Engineer: This site on the Microvirga anti-sigma factor antagonist mixes greasy leucines and valines with hydroxyls and positive charges, mostly on helices. How does an antibody Fv cover the nonpolar parts without stranding the polar ones?

Target: MKIALEALDGDAAVLRLDGRLDAAAAPKVQKSLEEALAQGRAHIAVDLDQVSFIDSTGLGTLVSGLKASRRAEGNLRLVAPGAQVRKLLRLTTLDRVFTVSETLEGA

Starting Fv: VH: EVQLVESGAEVKKPGSSVKVSCKASGYTFPIYYIHWVRQAPGQGLEWMGGILVVLESPYYAQKFQGRVTITADESTSTAYMELSSLRSEDTAVYYCARAAWFRPYIFDVWGQGTTVTVSS VL: QSALTQPASVSGSLGQSVTISCTGTSSDKVYIDLVSWYQQHPGKAPNLMIYETKRASGVSNRFSGSKSGNTASLTISGLQAEDEADYYCSSLASTGSIVFGGGTKLTVL

Backbone model:
């Protein structure tokens, strides 16, 4: 899993993920989300365009990030999830909880 | 031991409200859904709604939209279901059940049930 | 008018096998791959027996789940008197709601 955290205008950030968001990757993704929030970035876009696979541990990291972002008076949104990620969101009914967009600007 | 313990039986008049509690123990309460399912005498199981506790995100069966409110309190590990504008047809046993957040459709532990009787 | 249809009753003799069907209707789509089965004895809460064709923890291997097309099935082999109960299937609907079948009363003869 390659992870890049990029500051955006205001209190926003994008977290770009490349690879598999699974149990092996979850601790690093969690740490990057915590770093964004520690920098005052309460509005986080998680870019999933290059994520080929997500399991329940990986999705749990995103749920924890959403809770933490809301506690910081912000939000966590998902950008460009692939078909496998969309299916997991649907089967967990989290597609009604997360904000999903196709691009950073469409969020 | 994983347990869901519901509040005691209730007798209510038509037009009133009832609030049933579901106390969870033995597991990490916030990462589970709590669902509510009722069963009228001699009838089948009917899903009313559920809540993902960690996100305080409830959702409801269309039939109950506007009459049911589902909440959870992480500090007490307790979920609640409130049903308003009670009618005699609401006489039923009300169950809570949990589901892991990643499999919200699998109810692996159930409360003992709460009998609610609506009569004049 | 549930989106999952079960027979109202089935019966079998001690030691025999019985199969209970759970069929999705065409008007309300449900995920047959995600069907779970619950056993309920009179006056008791339902108990999870099968989920996605797998046995729940502690459930006897006499209970098995299967699926074919738009039908999930619960098979109980070596019927025992304690198997006499109501059985419910359930699944996730395409709307995101949880759906239960109407239930099947199993009588052990």
């Amino acid at each position: 899993m390659k992870i890049a955290l990029e500051a955006l205008d205001g209190d926003a950030a994008v977290l770009r993920l490349d690879g598999r968001l699974d149990a092996a990757a979850a601790p690093k993704v969690q740490k990057s989300l915590e770093e964004a929030l520690a920098q005052g970035r309460a509005h986080i876009a998680v870019d999933l365009d290059q994520v080929s696979f997500i399991d329940s541990t990986g999705l749990g990291t995103l749920v924890s990030g959403l809770k933490a972002s809301r506690r910081a008076e912000g939000n966590l949104r998902l950008v460009a999830p692939g078909a496998q990620v969309r299916k997991l969101l649907r089967l967990t009914t989290l597609d009604r909880v997360f904000t999903v967009s196709e691009t950073l600007e469409g969020a | 031991e994983v347990q869901l313990v519901e509040s005691g039986a209730e007798v209510k008049k038509p037009g009133s409200s009832v609030k049933v509690s579901c106390k969870a123990s033995g597991y990490t309460f916030p990462i589970y859904y709590i669902h509510w399912v009722r069963q009228a005498p001699g009838q089948g199981l009917e899903w009313m709604g559920g809540i993902l506790v960690v996100l305080e995100s409830p959702y409801y069966a269309q039939k109950f939209q506007g009459r049911v409110t589902i909440t959870a309190d992480e500090s007490t590990s307790t979920a609640y279901m409130e049903l308003s504008s009670l009618r005699s047809e609401d006489t039923a046993v009300y169950y809570c059940a949990r589901a892991a957040w990643f499999r919200p459709y699998i109810f692996d532990v159930w409360g003992q049930g709460t009998t609610v009787t609506v009569s004049s | 008018q549930s989106a999952l249809t079960q027979p109202a009753s089935v019966s079998g003799s001690l030691g025999q096998s019985v199969t209970i069907s759970c069929t999705g209707t065409s008007s309300d789509k449900v995920y047959i791959d995600l069907v779970s089965w619950y056993q309920q004895h009179p006056g008791k809460a339902p108990n999870l027996m099968i989920y996605e064709t797998k046995r729940a923890s502690g459930v006897s291997n006499r209970f098995s789940g299967s699926k074919s097309g738009n039908t999930a099935s619960l098979t109980i082999s070596g019927l025992q008197a304690e198997d006499e109960a109501d059985y419910y299937c359930s699944s996730l609907a395409s709307t995101g709601s949880i759906v239960f079948g109407g239930g099947t009363k199993l009588t052990v003869l």

Analyst: The structures and binding effects here are all computed, not measured. Numbering is sequential along each chain, with no antibody scheme applied.

Engineer: Does heavy-chain Tyr59→Ser/light-chain Leu92→Asp make this a weaker binder?

Analyst: Yes, far weaker by prediction, so the start remains the running best. Heavy-chain Tyr59 originally rests against target Arg96, and light-chain Leu92 against target Leu91. The variant has no reliable pose, so blaming lost packing is an inference, and the swaps cannot be separated.

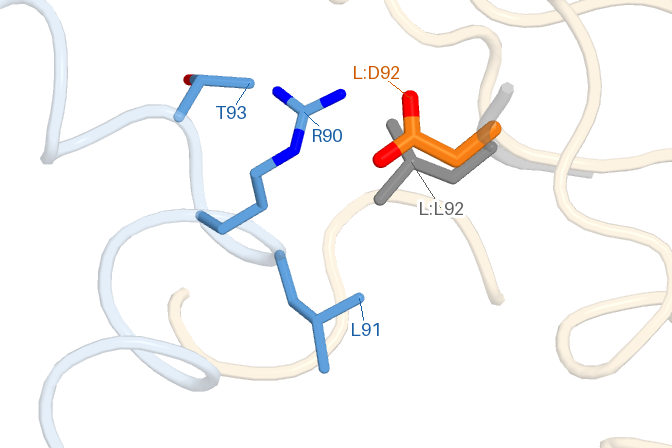
Light-chain Leu92→Asp near target Arg90, Leu91 and Thr93, with the old side chain gray, the new orange and target residues blue. Only one of the repeated predictions is pictured each time, with dashes for its possible hydrogen bonds; a bond that most other predictions lack is treated as absent in the text.

Engineer: Suppose heavy-chain Leu52→Phe/Pro104→Phe goes in. What happens to binding?

Analyst: Predicted binding falls sharply, and both are dropped. Beforehand, heavy-chain Leu52 grazes target Leu94, and heavy-chain Pro104 sits against target Leu91 and Thr92. Two phenyl rings may crowd this patch, or losing proline may reshape CDR-H3, but no trustworthy pose emerges to check.

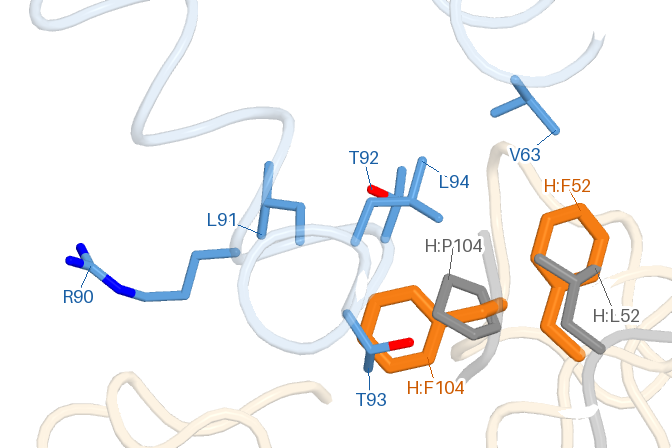
Heavy-chain Leu52→Phe/Pro104→Phe with target Leu91, Thr92 and Leu94.

Engineer: What does heavy-chain Ser57→Asp/Trp101→Phe do to binding?

Analyst: It greatly strengthens predicted binding and becomes the running best. In CDR-H2, position 57 trades a backbone hydrogen bond to target Arg96 for a salt bridge, and meets target Val97. In CDR-H3, the smaller ring keeps target Leu59, Gly60 and Leu94 while exchanging Ser56 for Val63. Heavy-chain Pro104 loses target Leu91. Charge pairing and an easier fit could both contribute.

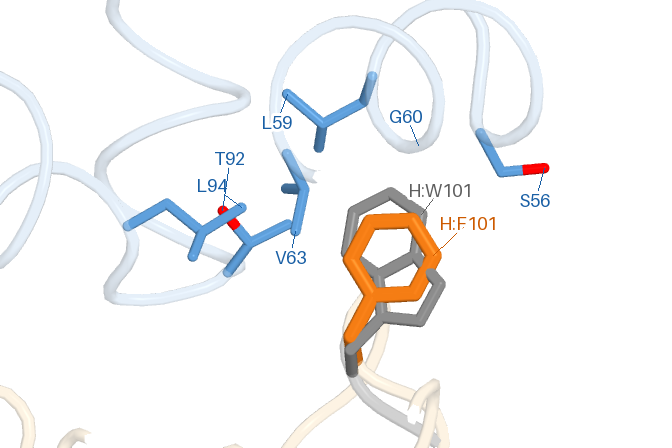
Heavy-chain Trp101→Phe with target Leu59, Gly60, Val63 and Leu94.

Engineer: Explain whether light-chain Ser94→Gly/Thr95→Ser gains or loses affinity against the running best.

Analyst: Neither; predicted affinity is conserved, and the pair is left behind. These CDR-L3 residues have no lasting target contact in the running best, and afterwards Gly94 only brushes target Arg90.

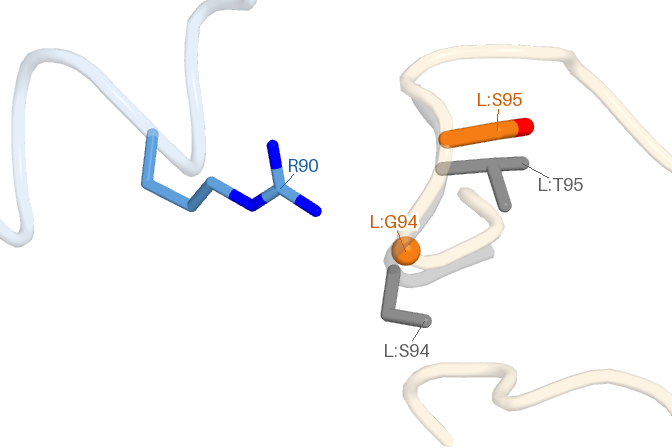
Light-chain Ser94→Gly/Thr95→Ser beside target Arg90.

Engineer: In your view, does heavy-chain Phe29→Glu push affinity up or down?

Analyst: Up, in the prediction, making a new running best. Neither side chain at this CDR-H1 position steadily touches the target, but nearby heavy-chain Ile31 gains packing against target Gly60 and Val63. The effect may be indirect, with the loop settling differently against the helix.

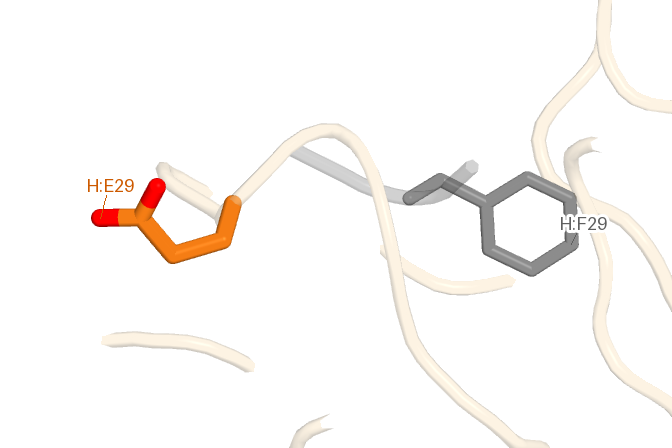
Heavy-chain Phe29→Glu, with the old binder laid onto the new pose and no target residue close enough to draw.

Engineer: How's binding affected by heavy-chain Phe101→Tyr?

Analyst: Predicted binding hardly moves, so Phe101 stays. Tyrosine keeps the packing against target Leu59 and Leu94, and hydrogen-bonds to the backbone of target Ser56 and Gly60, which phenylalanine simply touches. Those bonds may only repay the cost of taking the hydroxyl out of water.

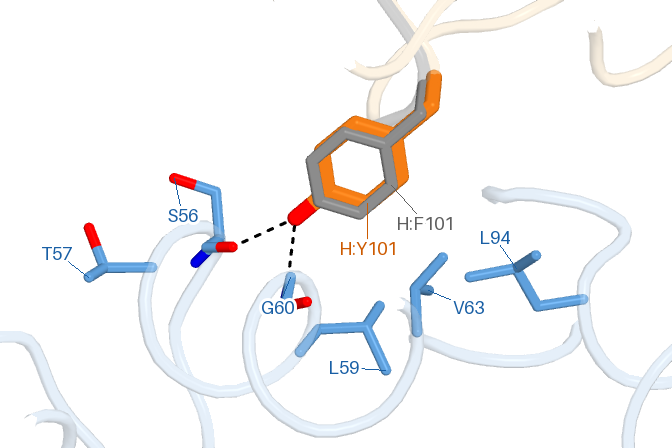
Heavy-chain Phe101→Tyr with target Ser56, Leu59, Gly60 and Leu94.

Engineer: Does light-chain Tyr31→Asn/Leu92→Asp make the binder weaker?

Analyst: Yes, it is predicted weaker and is discarded. Both original side chains lie against target Leu91, and neither replacement holds a contact. Heavy-chain Tyr33 also loses its hydrogen bond to target Thr93. Short polar groups probably make poor cover for a leucine, though each swap's share is unknown.

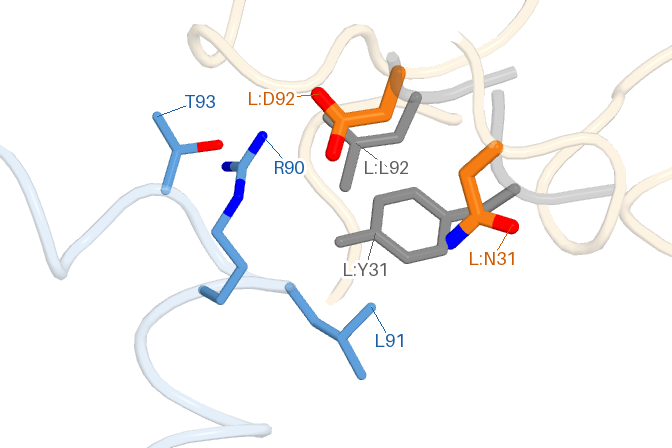
Light-chain Tyr31→Asn/Leu92→Asp with target Arg90, Leu91 and Thr93.

Engineer: If heavy-chain Val54→Ile/Asp57→Ser is introduced, what happens?

Analyst: Modelled binding stays put, as does the running best. Either residue at 54 leans on target Lys67. Heavy-chain Asp57 by now only skims target Arg70, Arg96 and Val97, and serine skims Val97 alone. That suggests the earlier salt bridge is dispensable here.

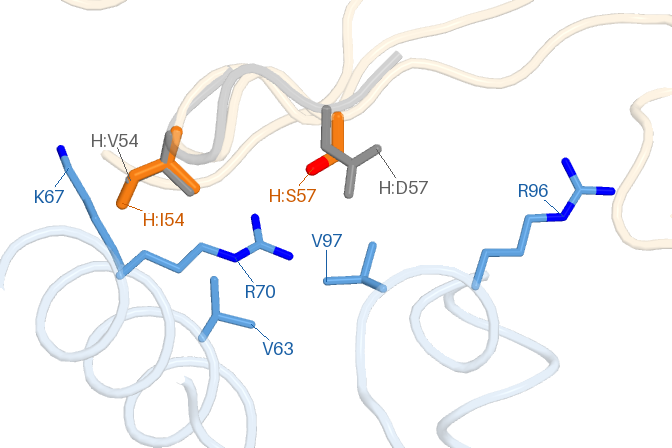
Heavy-chain Val54→Ile/Asp57→Ser with target Lys67, Arg70, Arg96 and Val97.

Engineer: What does heavy-chain Tyr33→Ile/Phe101→Trp do?

Analyst: It weakens predicted binding and is not kept. Heavy-chain Tyr33 hydrogen-bonds to target Thr93 and the backbone of target Thr92; isoleucine, lacking the reach and the hydroxyl, makes no stable contact. Tryptophan retains phenylalanine's partners and adds target Thr92. The lost bonds may matter, but this trial doesn't isolate them.

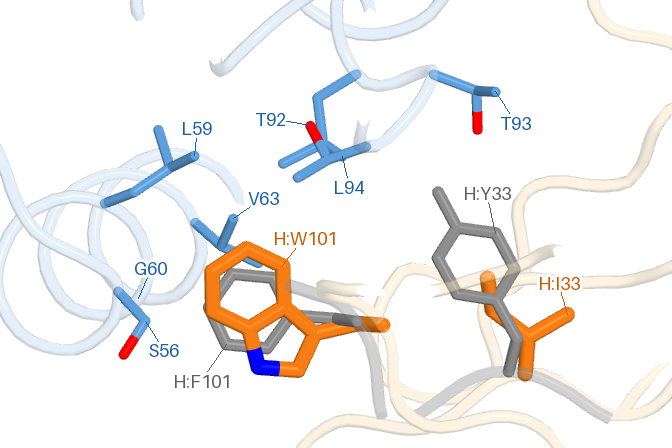
Heavy-chain Tyr33→Ile/Phe101→Trp with target Leu59, Thr92, Thr93 and Leu94.

Engineer: Does heavy-chain Tyr59→Asp gain or lose affinity relative to the running best?

Analyst: Neither; computed affinity holds, and tyrosine remains. Aspartate still lies against target Arg96 and adds a salt bridge. The charge pair plausibly just compensates for giving up a broad ring beside the arginine.

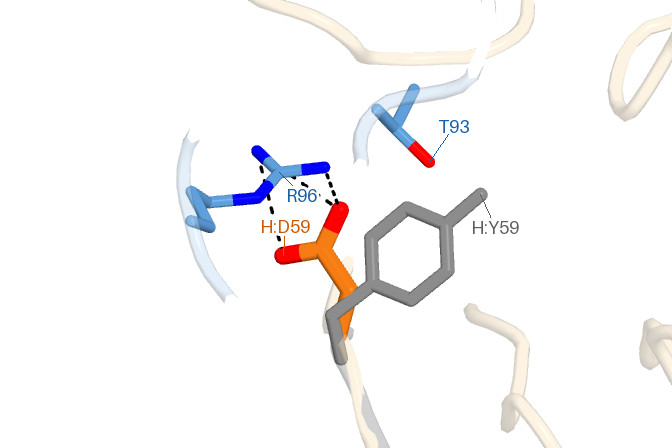
Heavy-chain Tyr59→Asp with target Thr93 and Arg96.

Engineer: Which way does heavy-chain Phe101→Leu/light-chain Tyr31→His push affinity?

Analyst: Neither direction, the prediction suggests, so neither carries forward. Leucine keeps target Leu59 and Leu94, giving up Ser56 and Gly60 for Val63. Histidine covers target Leu91 as tyrosine does. Preserving the packing on these leucines seems sufficient.

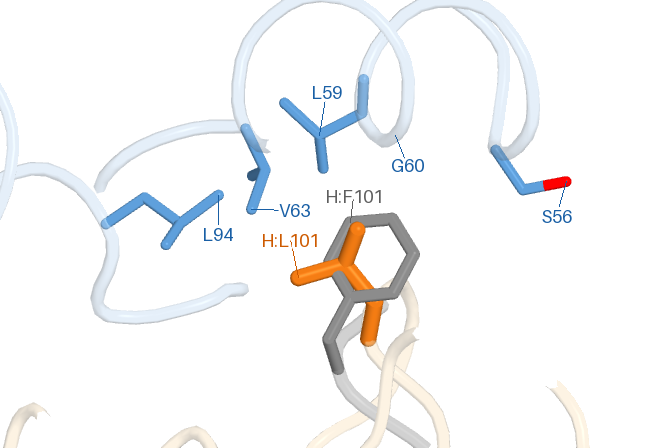
Heavy-chain Phe101→Leu with target Leu59, Val63 and Leu94.

Engineer: How's binding affected by heavy-chain Val54→Ala?

Analyst: It isn't, really, as modelled, and valine stays. Packing against target Lys67 dwindles to a light touch, so that contact probably contributes little.

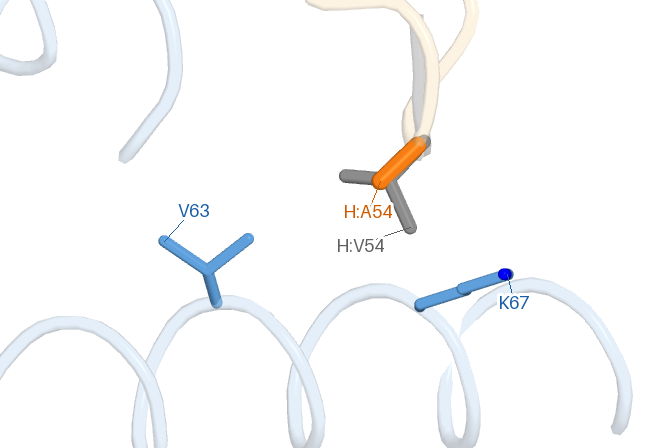
Heavy-chain Val54→Ala with target Val63 and Lys67.

Engineer: Does heavy-chain Phe102→Trp/light-chain Gly96→His make a weaker binder?

Analyst: No, predicted binding is about unchanged, and the running best stands. Either ring at 102 meets target Asp55, Ser56, Leu59 and Leu88. Where glycine just grazes target Thr93, histidine presses against target Thr93, Asp95 and Arg96 and hydrogen-bonds to Asp95. The contacts don't explain why this brings no gain.

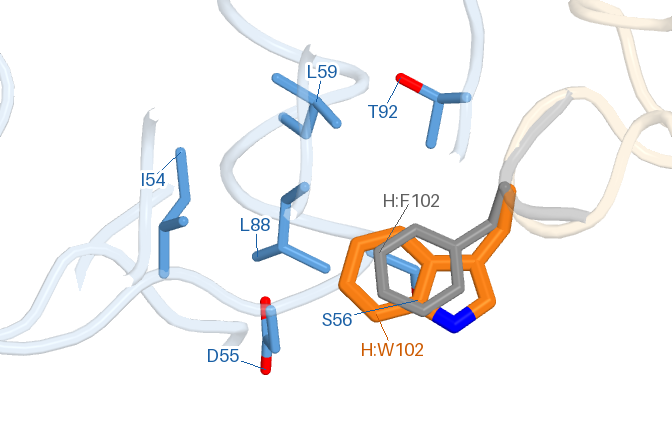
Heavy-chain Phe102→Trp with target Asp55, Ser56, Leu59 and Leu88.

Engineer: Say heavy-chain Phe101→Trp goes in alone. What happens to binding?

Analyst: Predicted binding decreases, so phenylalanine is retained. Both rings touch target Ser56, Leu59, Gly60 and Leu94, so the partners alone give no reason. Since tyrosine and leucine are tolerated, the double ring may be too bulky against this helix. This also suggests that removing it contributes to the earlier paired gain.

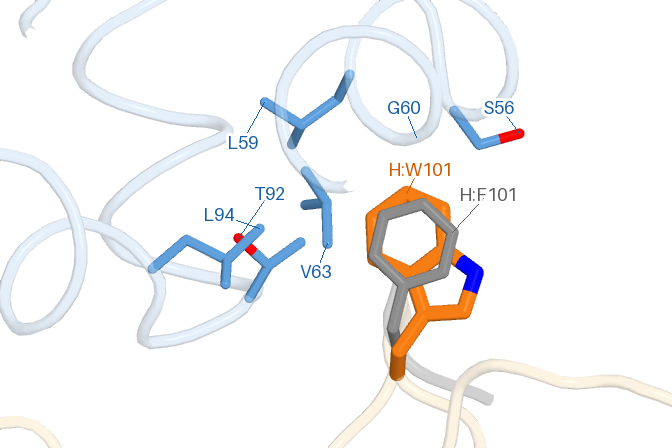
Heavy-chain Phe101→Trp with target Ser56, Leu59, Gly60 and Leu94.

Engineer: What does heavy-chain Asp57→Thr/Pro58→His do to binding?

Analyst: It weakens modelled binding and is set aside. Threonine settles against target Val97, replacing aspartate's glancing contacts, while histidine loses proline's slight touch on target Arg96. Heavy-chain Tyr59 gains a hydrogen bond to the backbone of target Thr93. These changes don't account for the decline; perhaps proline helps shape CDR-H2.

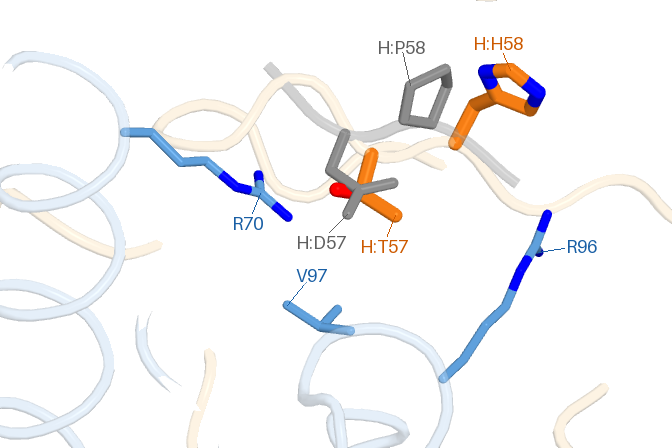
Heavy-chain Asp57→Thr/Pro58→His with target Arg70, Arg96 and Val97.

Engineer: Which design is best overall?

Analyst: The one carrying heavy-chain Phe29→Glu/Ser57→Asp/Trp101→Phe. It is predicted to bind far better than the start, with a confidently modelled interface.

Final Fv: VH: EVQLVESGAEVKKPGSSVKVSCKASGYTEPIYYIHWVRQAPGQGLEWMGGILVVLEDPYYAQKFQGRVTITADESTSTAYMELSSLRSEDTAVYYCARAAFFRPYIFDVWGQGTTVTVSS VL: QSALTQPASVSGSLGQSVTISCTGTSSDKVYIDLVSWYQQHPGKAPNLMIYETKRASGVSNRFSGSKSGNTASLTISGLQAEDEADYYCSSLASTGSIVFGGGTKLTVL

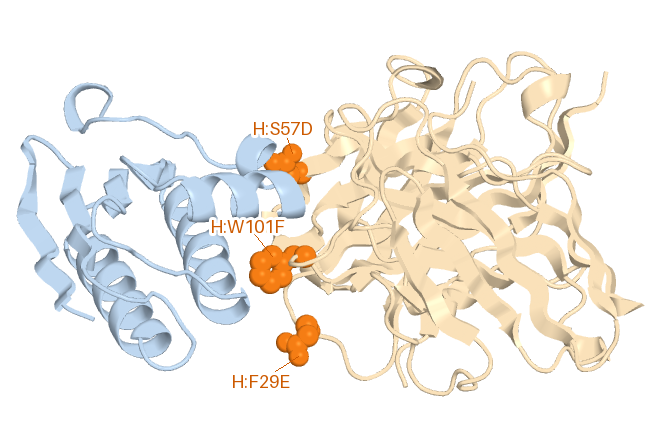
The whole final complex, target pale blue and binder pale orange, with side chains that differ from the start as orange spheres.

Engineer: So what does this target want from a binder?

Analyst: The predictions favor nonpolar cover for its leucines. Heavy-chain 101 suits phenylalanine, with tyrosine or leucine tolerated, against target Leu59 and Leu94. An aromatic at heavy-chain 102 reaches target Leu88, while a ring at light-chain 31 and leucine at light-chain 92 cover target Leu91. Heavy-chain Glu29 is favored, possibly because it helps neighboring Ile31 pack.

Heavy-chain Tyr33 supplies hydrogen bonds to target Thr92 and Thr93, and heavy-chain 59 meets target Arg96 with either tyrosine or aspartate. Heavy-chain Leu55 and Glu74 engage target Lys67 but are untested, while heavy-chain 54 is forgiving.

The predictions argue against tryptophan at heavy-chain 101. From paired swaps only, they also discourage short polar residues over target Leu91, phenylalanines at heavy-chain 52 and 104, and replacing heavy-chain Tyr33 or Pro58. An extra hydrogen bond or salt bridge is no guarantee of better predicted binding.